# Fitting a minibinder to a MerR family regulator

How can a small helical protein cover exposed aromatic and aliphatic side chains while also satisfying the hydroxyls and charges around them? That is the problem posed by this site on a MerR family transcriptional regulator from Lactobacillaceae. All structures and outcomes here are computational predictions, not assay results.

Target sequence, possibly one domain of the protein: MQIGEFSRQTDLTIDTLRYYEEVGLLRPTRTAGNHRQYQSKDIDWVNFLKRLKQTGMSIRNMQRYAQLRYIGNQTIPERLILLQKQEAQLNDLMVATQANLDFLHQKMTTYHEMQESDFESH

Starting binder, 66 residues: DEDENETLEDAEARLRIAYGAYVNDGLFPNAEDRAFVAEALERLDRRFGFTGESAERYEAFMAALQ

This is the structural model for those sequences.
Amino acid sequence: MQIGEFSRQTDLTIDTLRYYEEVGLLRPTRTAGNHRQYQSKDIDWVNFLKRLKQTGMSIRNMQRYAQLRYIGNQTIPERLILLQKQEAQLNDLMVATQANLDFLHQKMTTYHEMQESDFESH
Amino acid sequence: DEDENETLEDAEARLRIAYGAYVNDGLFPNAEDRAFVAEALERLDRRFGFTGESAERYEAFMAALQ
Repeated sequence: MQIGEFSRQTDLTIDTLRYYEEVGLLRPTRTAGNHRQYQSKDIDWVNFLKRLKQTGMSIRNMQRYAQLRYIGNQTIPERLILLQKQEAQLNDLMVATQANLDFLHQKMTTYHEMQESDFESH
Repeated sequence: DEDENETLEDAEARLRIAYGAYVNDGLFPNAEDRAFVAEALERLDRRFGFTGESAERYEAFMAALQ
């Protein structure tokens, strides 16, 4: 399929798909007419890249992941290191988010108690 | 590797493509990605020297990436 249909099926703009190509994340072939050609398996790959981006993985680390994937299955251990690093960063974010939720919950509890006892707190 | 046959017109297209990805899909959401794309665009500006409307777009985009 060409870039217009691929953009529709991946829900990414043509500019983003061109950027992915420029930075080595996506490597479409060219037709005899010099049009970009994508395969159905490229949809699964782009959807994976979108999920990596949603985890907060940097473009630099996504480039390294894509380079390793292009080389072949022998690079799976190195790709796992990149994913484990991202997992650790997400776990740190989850811990921080939970702490912020606990802060809000404690404050709301204080205000609910004030509504029952006419006590003011900050 | 940089392409030795790259032109100013190629660099201007890269600027437009990166800007489009930023505006339309929010591609550079964190400081690390903003620095990554800013550094790439600065390299293009040093090599080719953006002028006219491209220079205005470059400066506006660099300010937005701060």

In the starting model, the binder's first helix lies along target Thr13, Thr16, Arg18, Tyr19 and Glu22. The following loop meets target Tyr19, Tyr20, Lys53 and Ile59, and the second helix reaches target Ser58, Ile59, Arg60 and Gln63.

Each candidate is made from, and compared with, the best design so far, called the parent. Residues belong to the binder unless marked as the target's.

## Candidate 1

In a word, the prediction for Glu6→Met + Tyr22→His + Ala38→Ser is: better. None of these positions, in the opening loop, first helix and second helix respectively, holds a steady target contact before or after. Elsewhere, Leu27 gains packing against target Thr16, and Asp33 loses packing against target Ser58. These shifts do not clearly explain the gain. All three swaps carry forward into the new parent.

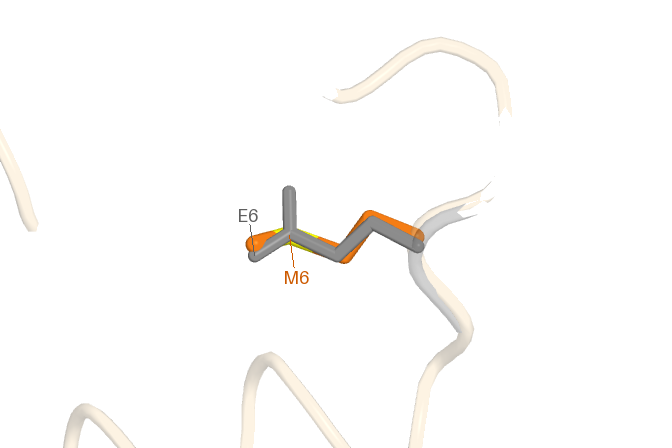
Glu6→Met, with the old side chain gray and the new one orange; target residues, blue in close-ups, are too distant to appear here. Dashes in these pictures mark polar contacts in a single prediction; only those that persist from model to model count as bonds in the text.

## Candidate 2

In silico, Arg14→Ser + Gly20→Phe + Pro29→Ile + Val37→Ala should lower affinity sharply. In the first helix, Ser14 offers target Glu22 only a hydrogen bond where arginine supplied packing and a salt bridge, while Phe20 now rests against target Asp15. Ile29 and Ala37 give up faint contacts with target Lys53 and Tyr19, respectively, and Leu27 leaves target Tyr20. The lost charge pair is a plausible cost, though it is not isolated.

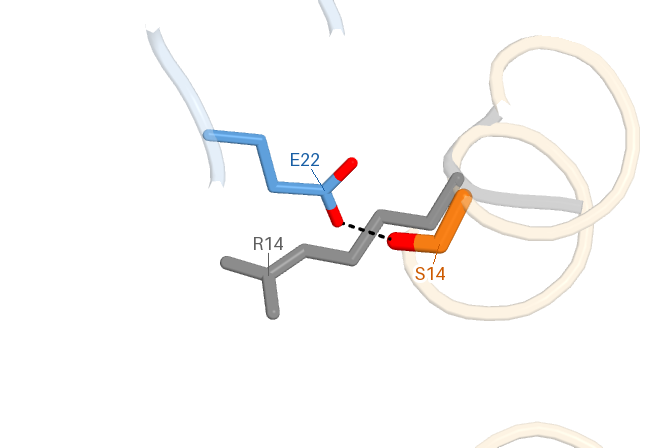
Arg14→Ser beside target Glu22.

## Candidate 3

When Val37→Ala + Ala40→Pro is applied, predicted binding weakens greatly. Both swaps lie in the second helix, where the parent's Val37 grazes target Tyr19 and Ala40 has no lasting contact. The candidate cannot be placed reliably on the target, so its contacts are unknown. Trimming valine may loosen local packing, and proline constrains the backbone, but their effects cannot be separated here.

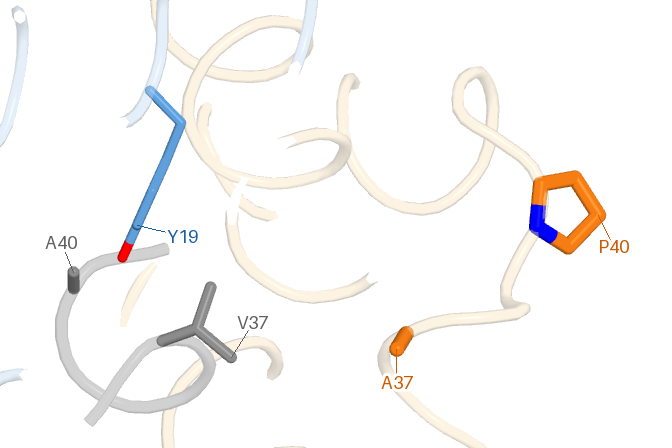
Val37→Ala + Ala40→Pro laid onto the parent's pose, near target Tyr19.

## Candidate 4

The computed effect of Glu2→Asp + Val37→Ala + Ala40→Pro on binding, judged against the parent, is a large reduction. Again no dependable complex emerges. Glu2 has no steady target contact in the parent, and shortening this loop residue does not rescue the two second-helix swaps.

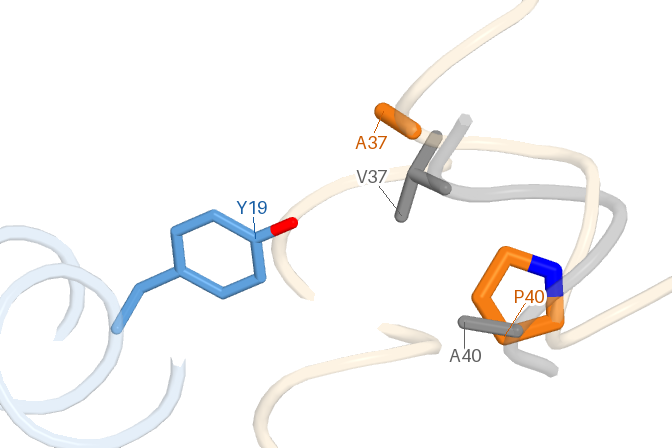
The Val37→Ala + Ala40→Pro swaps of this candidate, overlaid on the parent's pose with target Tyr19.

## Candidate 5

For Arg16→Ala + Gly20→Ala + Phe28→Tyr + Glu39→Arg, the predicted binding call is much weaker than the parent. The binding geometry becomes uncertain. In the parent, Arg16 and Gly20 skim target Asp15, Glu39 skims target Arg60, and the loop's Phe28 nestles against target Tyr19 and Ile59. The swaps remove a positive charge near an acid, put one near an arginine and add a hydroxyl to a hydrophobic contact. Any of these could hurt.

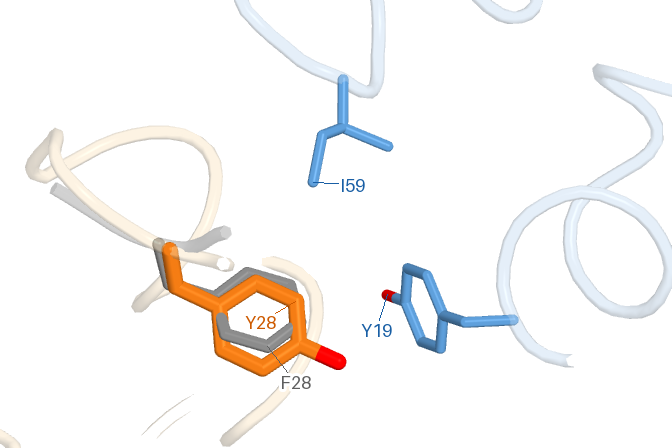
Phe28→Tyr on the parent's pose, with target Tyr19 and Ile59.

## Candidate 6

Ala18→Gln + Phe28→Tyr is predicted to weaken binding severely. Both original side chains lie against target Tyr19, and the candidate finds no convincing placement. Each replacement is larger and more polar, which suggests that this patch has little room for extra polar atoms. Tyr28 has now appeared in two losses, although never alone.

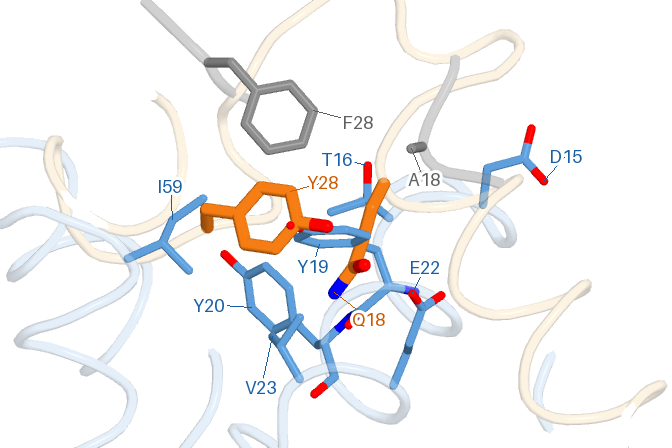
Ala18→Gln + Phe28→Tyr on the parent's pose, among target residues including Tyr19, Tyr20 and Ile59.

## Candidate 7

Summed up briefly, the prediction for Glu2→Asp + Ala13→Ser + Glu42→Arg is: far worse. No reliable bound arrangement is found. These positions, spread over the opening loop and first two helices, make no steady target contacts in the parent, so the contacts do not explain the loss.

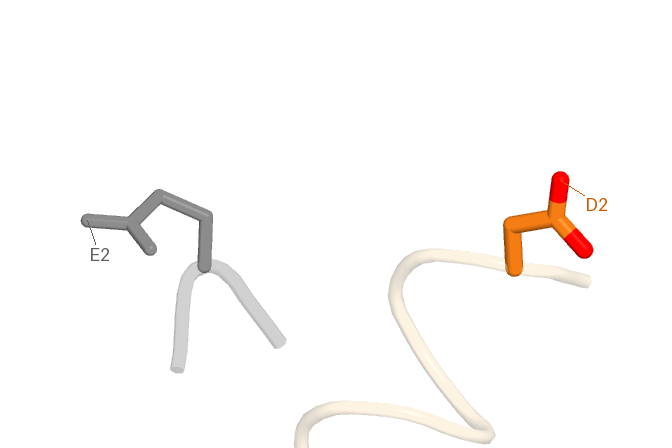
Glu2→Asp on the parent's pose, with no target residue near enough to draw.

## Candidate 8

In silico, Glu4→Pro + Ala13→Ser + Glu42→Arg + Glu59→Arg should raise affinity. Ser13 now brushes target Arg18, while positions 4, 42 and 59 stay off the interface. The acidic binder becomes considerably less negative, which might matter, but direct contacts explain little. Ser13 and Arg42 also occur in candidate 7, so they do not decide the outcome by themselves. This candidate becomes the parent, with all four swaps.

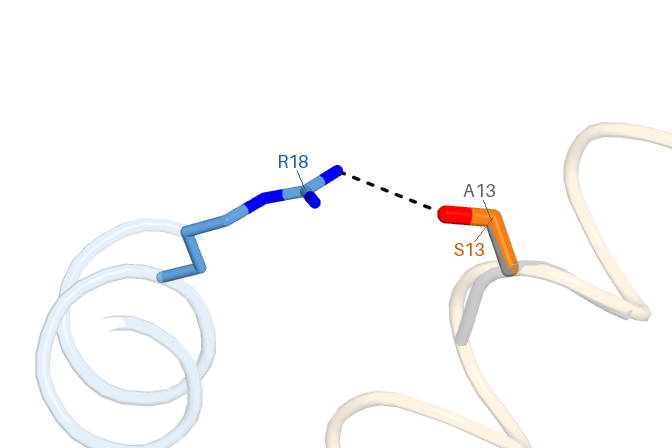
Ala13→Ser beside target Arg18.

## Candidate 9

When Arg14→Gln + Asn30→His + Glu32→Tyr + Phe36→Val is applied, binding is expected to weaken greatly. The new contacts cannot be assigned with confidence. In the parent, Arg14 pairs with target Glu22, Asn30 grazes target Gly56, Glu32 hydrogen-bonds to target Ser58, and Phe36 spans target Ile59, Arg60 and Gln63. Glutamine cannot form a salt bridge and valine lacks the ring's reach, so both helices probably lose support.

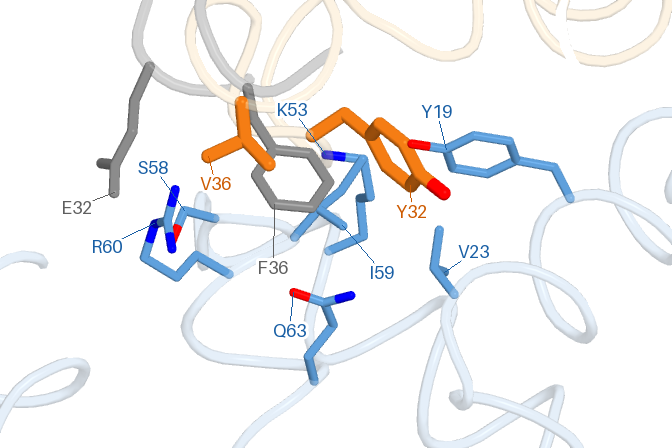
Glu32→Tyr + Phe36→Val on the parent's pose, with target residues including Ser58, Ile59, Arg60 and Gln63.

## Candidate 10

Against the parent, the modelled effect of Ile17→Asp + Leu27→Met + Glu32→Asp + Asp33→Glu is a steep reduction in binding. No trustworthy pose results. Asp17 puts a charge where isoleucine covered target Arg18 and Tyr19. The other swaps look conservative but alter closely fitted residues: the parent's Leu27 sits against target Thr16, Tyr19, Tyr20 and Lys53, and Glu32 bonds to target Ser58. Asp33 both pairs with target Lys53 and hydrogen-bonds to the backbone of target Ile59, a geometry that one extra methylene could upset.

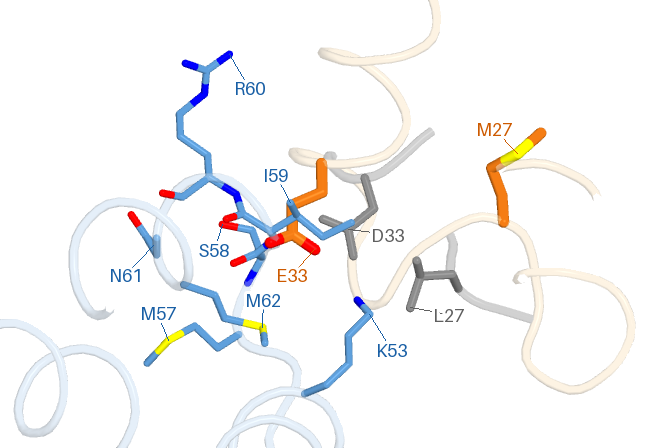
Leu27→Met + Asp33→Glu on the parent's pose, with target residues including Lys53, Ser58 and Ile59.

## Candidate 11

For Ile17→Tyr + Ala40→Pro, the computed binding call is an improvement on the parent. Tyr17 keeps isoleucine's packing against target Arg18 and Tyr19, extends it to target Asp15 and adds a hydrogen bond to target Arg18. A broad ring with a polar tip seems suited to this partly charged surface.

Elsewhere, Ala21, Leu27 and Pro29 gain packing against target Tyr19, Ile59 and Lys53, respectively. Asp25 loses packing against target Thr13, and Leu27 loses both its contact with target Thr16 and its backbone hydrogen bond to target Lys53.

Pro40 stays off the target, making Tyr17 the likelier, though unproven, source of the gain. Proline is evidently tolerated here, which turns suspicion toward Ala37, or its combination with Pro40, in candidates 3 and 4. Both swaps enter the new parent.

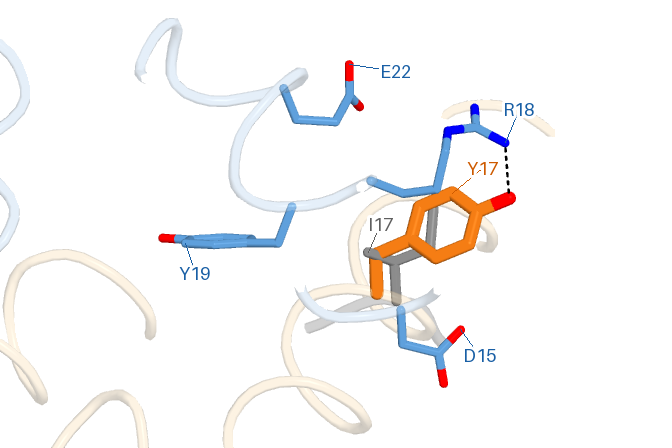
Ile17→Tyr with target Asp15, Arg18, Tyr19 and Glu22.

## Candidate 12

Ala18→Val + Pro29→Asp + Asn30→Gln + Glu32→Pro greatly weakens predicted binding. The candidate has no well-defined position on the target. Branched Val18 may crowd target Tyr19, where alanine fitted. The remaining swaps rebuild the turn into the second helix, replacing the proline ring that rests on target Lys53, the asparagine near target Gly56 and the glutamate bonded to target Ser58. No single cause can be picked out.

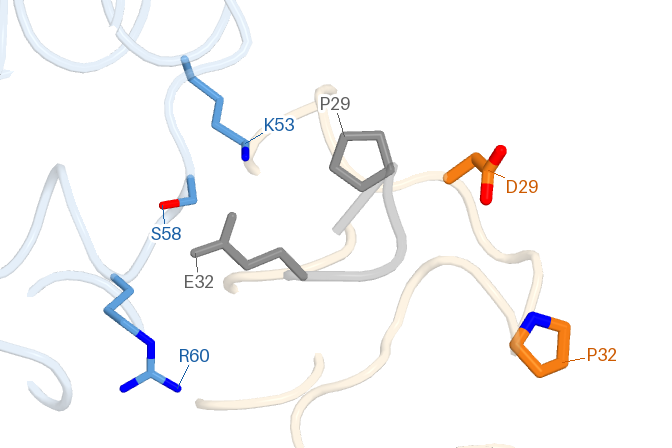
Pro29→Asp + Glu32→Pro on the parent's pose, with target Lys53, Ser58 and Arg60.

## Candidate 13

In short, the forecast for Asn24→Met + Leu27→Phe is: much worse. Met24 retains asparagine's contact with target Thr13. Phe27 keeps leucine's partners, target Tyr19, Tyr20 and Ile59, and adds packing and a backbone hydrogen bond to target Lys53. However, Pro29 leaves that lysine, and the parent's salt bridge from Arg16 to target Asp15 disappears. The bulkier ring may gain local contact at the expense of the wider fit, though Met24 could contribute.

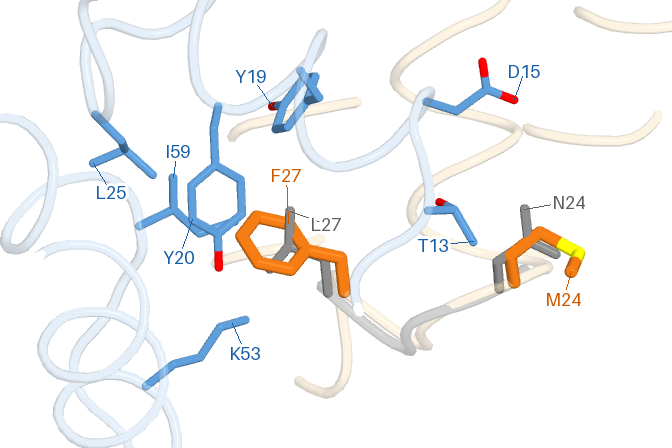
Asn24→Met + Leu27→Phe with target residues including Thr13, Tyr19, Tyr20, Lys53 and Ile59.

## Candidate 14

In silico, Tyr17→Thr + Phe28→Leu + Arg42→Glu should lower affinity drastically. The model settles on no reliable complex. Threonine is probably too short to cover target Asp15, Arg18 and Tyr19 as tyrosine does, and Leu28 removes the flat ring against target Tyr19 and Ile59. Losing both aromatics is a plausible cause, although the charge reversal at position 42, off the interface, may also count.

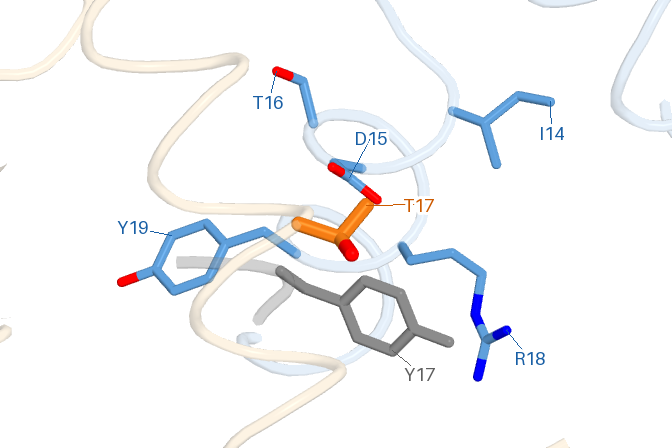
Tyr17→Thr on the parent's pose, with target residues including Asp15, Arg18 and Tyr19.

## Candidate 15

When Ala21→Gly + Phe36→Trp is applied, the modelled hold on the target weakens. Ala21's methyl fits against target Thr16 and Tyr19, whereas glycine only skims target Asp15 and Thr16. Trp36 preserves the packing against target Ile59, Arg60 and Gln63 and hydrogen-bonds to the last.

Ser13 and the Arg14 backbone gain hydrogen bonds to target Glu22, but Arg16 loses its salt bridge, Leu27 leaves target Ile59, and Pro29 leaves target Lys53. The new bonds apparently fail to repay these losses, and glycine may also loosen the helix.

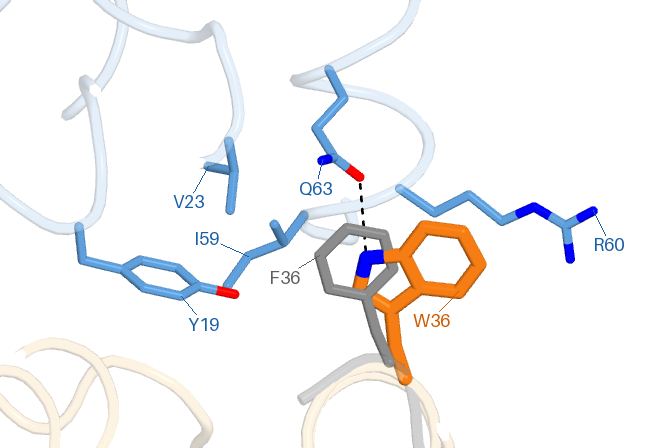
Phe36→Trp with target residues including Ile59, Arg60 and Gln63.

## Candidate 16

The expected effect of Arg14→His + Leu27→Trp + Phe28→Lys + Val37→Leu, relative to the parent, is a large drop in binding. No credible bound geometry emerges. Histidine is unlikely to preserve the salt bridge to target Glu22. The parent's Leu27, Phe28 and Val37 all press against target Tyr19, so the swaps put extra bulk and a charge into a hydrophobic cluster that probably cannot accommodate them.

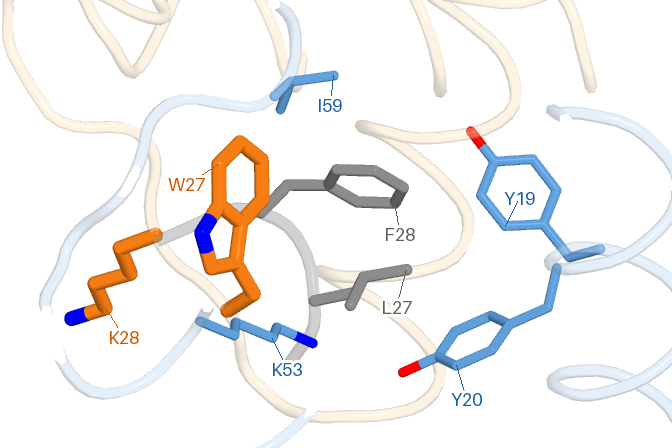
Leu27→Trp + Phe28→Lys with target Tyr19, Tyr20, Lys53 and Ile59.

## Candidate 17

For Ala21→Val + Leu27→Ala + Pro29→Thr, the predicted binding call is far below the parent. Val21 retains alanine's contacts with target Thr16 and Tyr19. Ala27, however, gives up target Tyr19, Tyr20 and Ile59 and merely brushes target Lys53, which Thr29 no longer holds. Arg16's salt bridge and Asp25's hydrogen bond to the backbone of target Thr13 also go. The space vacated by leucine is a likely contributor.

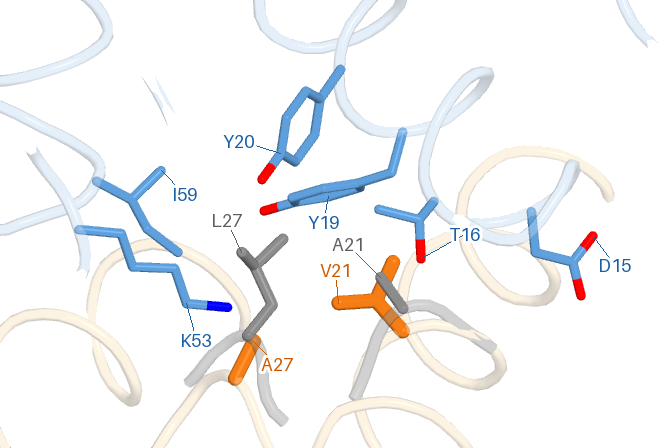
Ala21→Val + Leu27→Ala with target residues including Thr16, Tyr19, Tyr20 and Ile59.

## Candidate 18

Tyr17→Arg + Pro29→Gly + Phe36→Met is computed to weaken binding sharply. Arg17 gains a salt bridge to target Glu22 and still lies against target Arg18, but loses tyrosine's hydrogen bond and its coverage of target Asp15 and Tyr19. Gly29 scarcely reaches target Lys53, and Met36 retains only target Ile59. Arg16's salt bridge and Glu32's hydrogen bond to target Ser58 also vanish. A new charge pair seems a poor exchange for the packing these rings supplied.

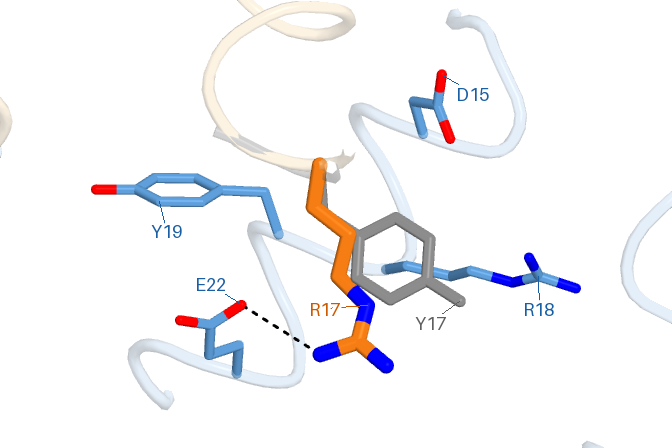
Tyr17→Arg with target Asp15, Arg18, Tyr19 and Glu22.

## The resulting design

Candidate 11 is the overall best, with predicted binding far better than the start. It carries Glu4→Pro + Glu6→Met + Ala13→Ser + Ile17→Tyr + Tyr22→His + Ala38→Ser + Ala40→Pro + Glu42→Arg + Glu59→Arg.

Final sequence: DEDPNMTLEDAESRLRYAYGAHVNDGLFPNAEDRAFVSEPLRRLDRRFGFTGESAERYRAFMAALQ

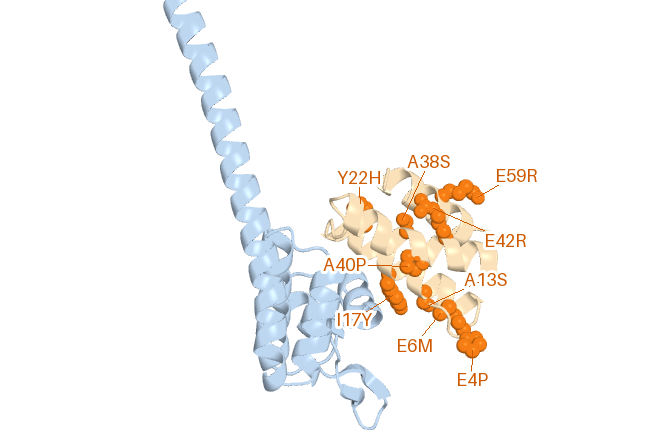
The final complex, with the target pale blue, the binder pale orange and side chains that differ from the start as orange spheres.

## What this target wants

The predictions favor a closely fitted hydrophobic center around target Tyr19, Tyr20 and Ile59. The binder supplies Leu27 and Phe28 from its loop, small alanines at 18 and 21, and Phe36 and Val37 from its second helix. At position 17, they favor tyrosine, which can both pack and hydrogen-bond where that center meets charged residues.

Around the edge, they favor matched polar partners: Arg14 for target Glu22, Arg16 for target Asp15, Asp25 for target Thr13 and Thr16, and Glu32 for target Ser58. Asp33 serves both target Lys53 and the backbone of target Ile59, while Pro29 rests against the same lysine.

Because every candidate combines swaps, the cautions for single positions remain inferences. The predictions argue against shrinking residues 17, 27, 36 or 37, adding polarity at 18 or 28, enlarging Leu27 to an aromatic, and replacing Arg14 or Pro29. They favor new contacts that leave the surrounding salt bridges and hydrophobic center intact.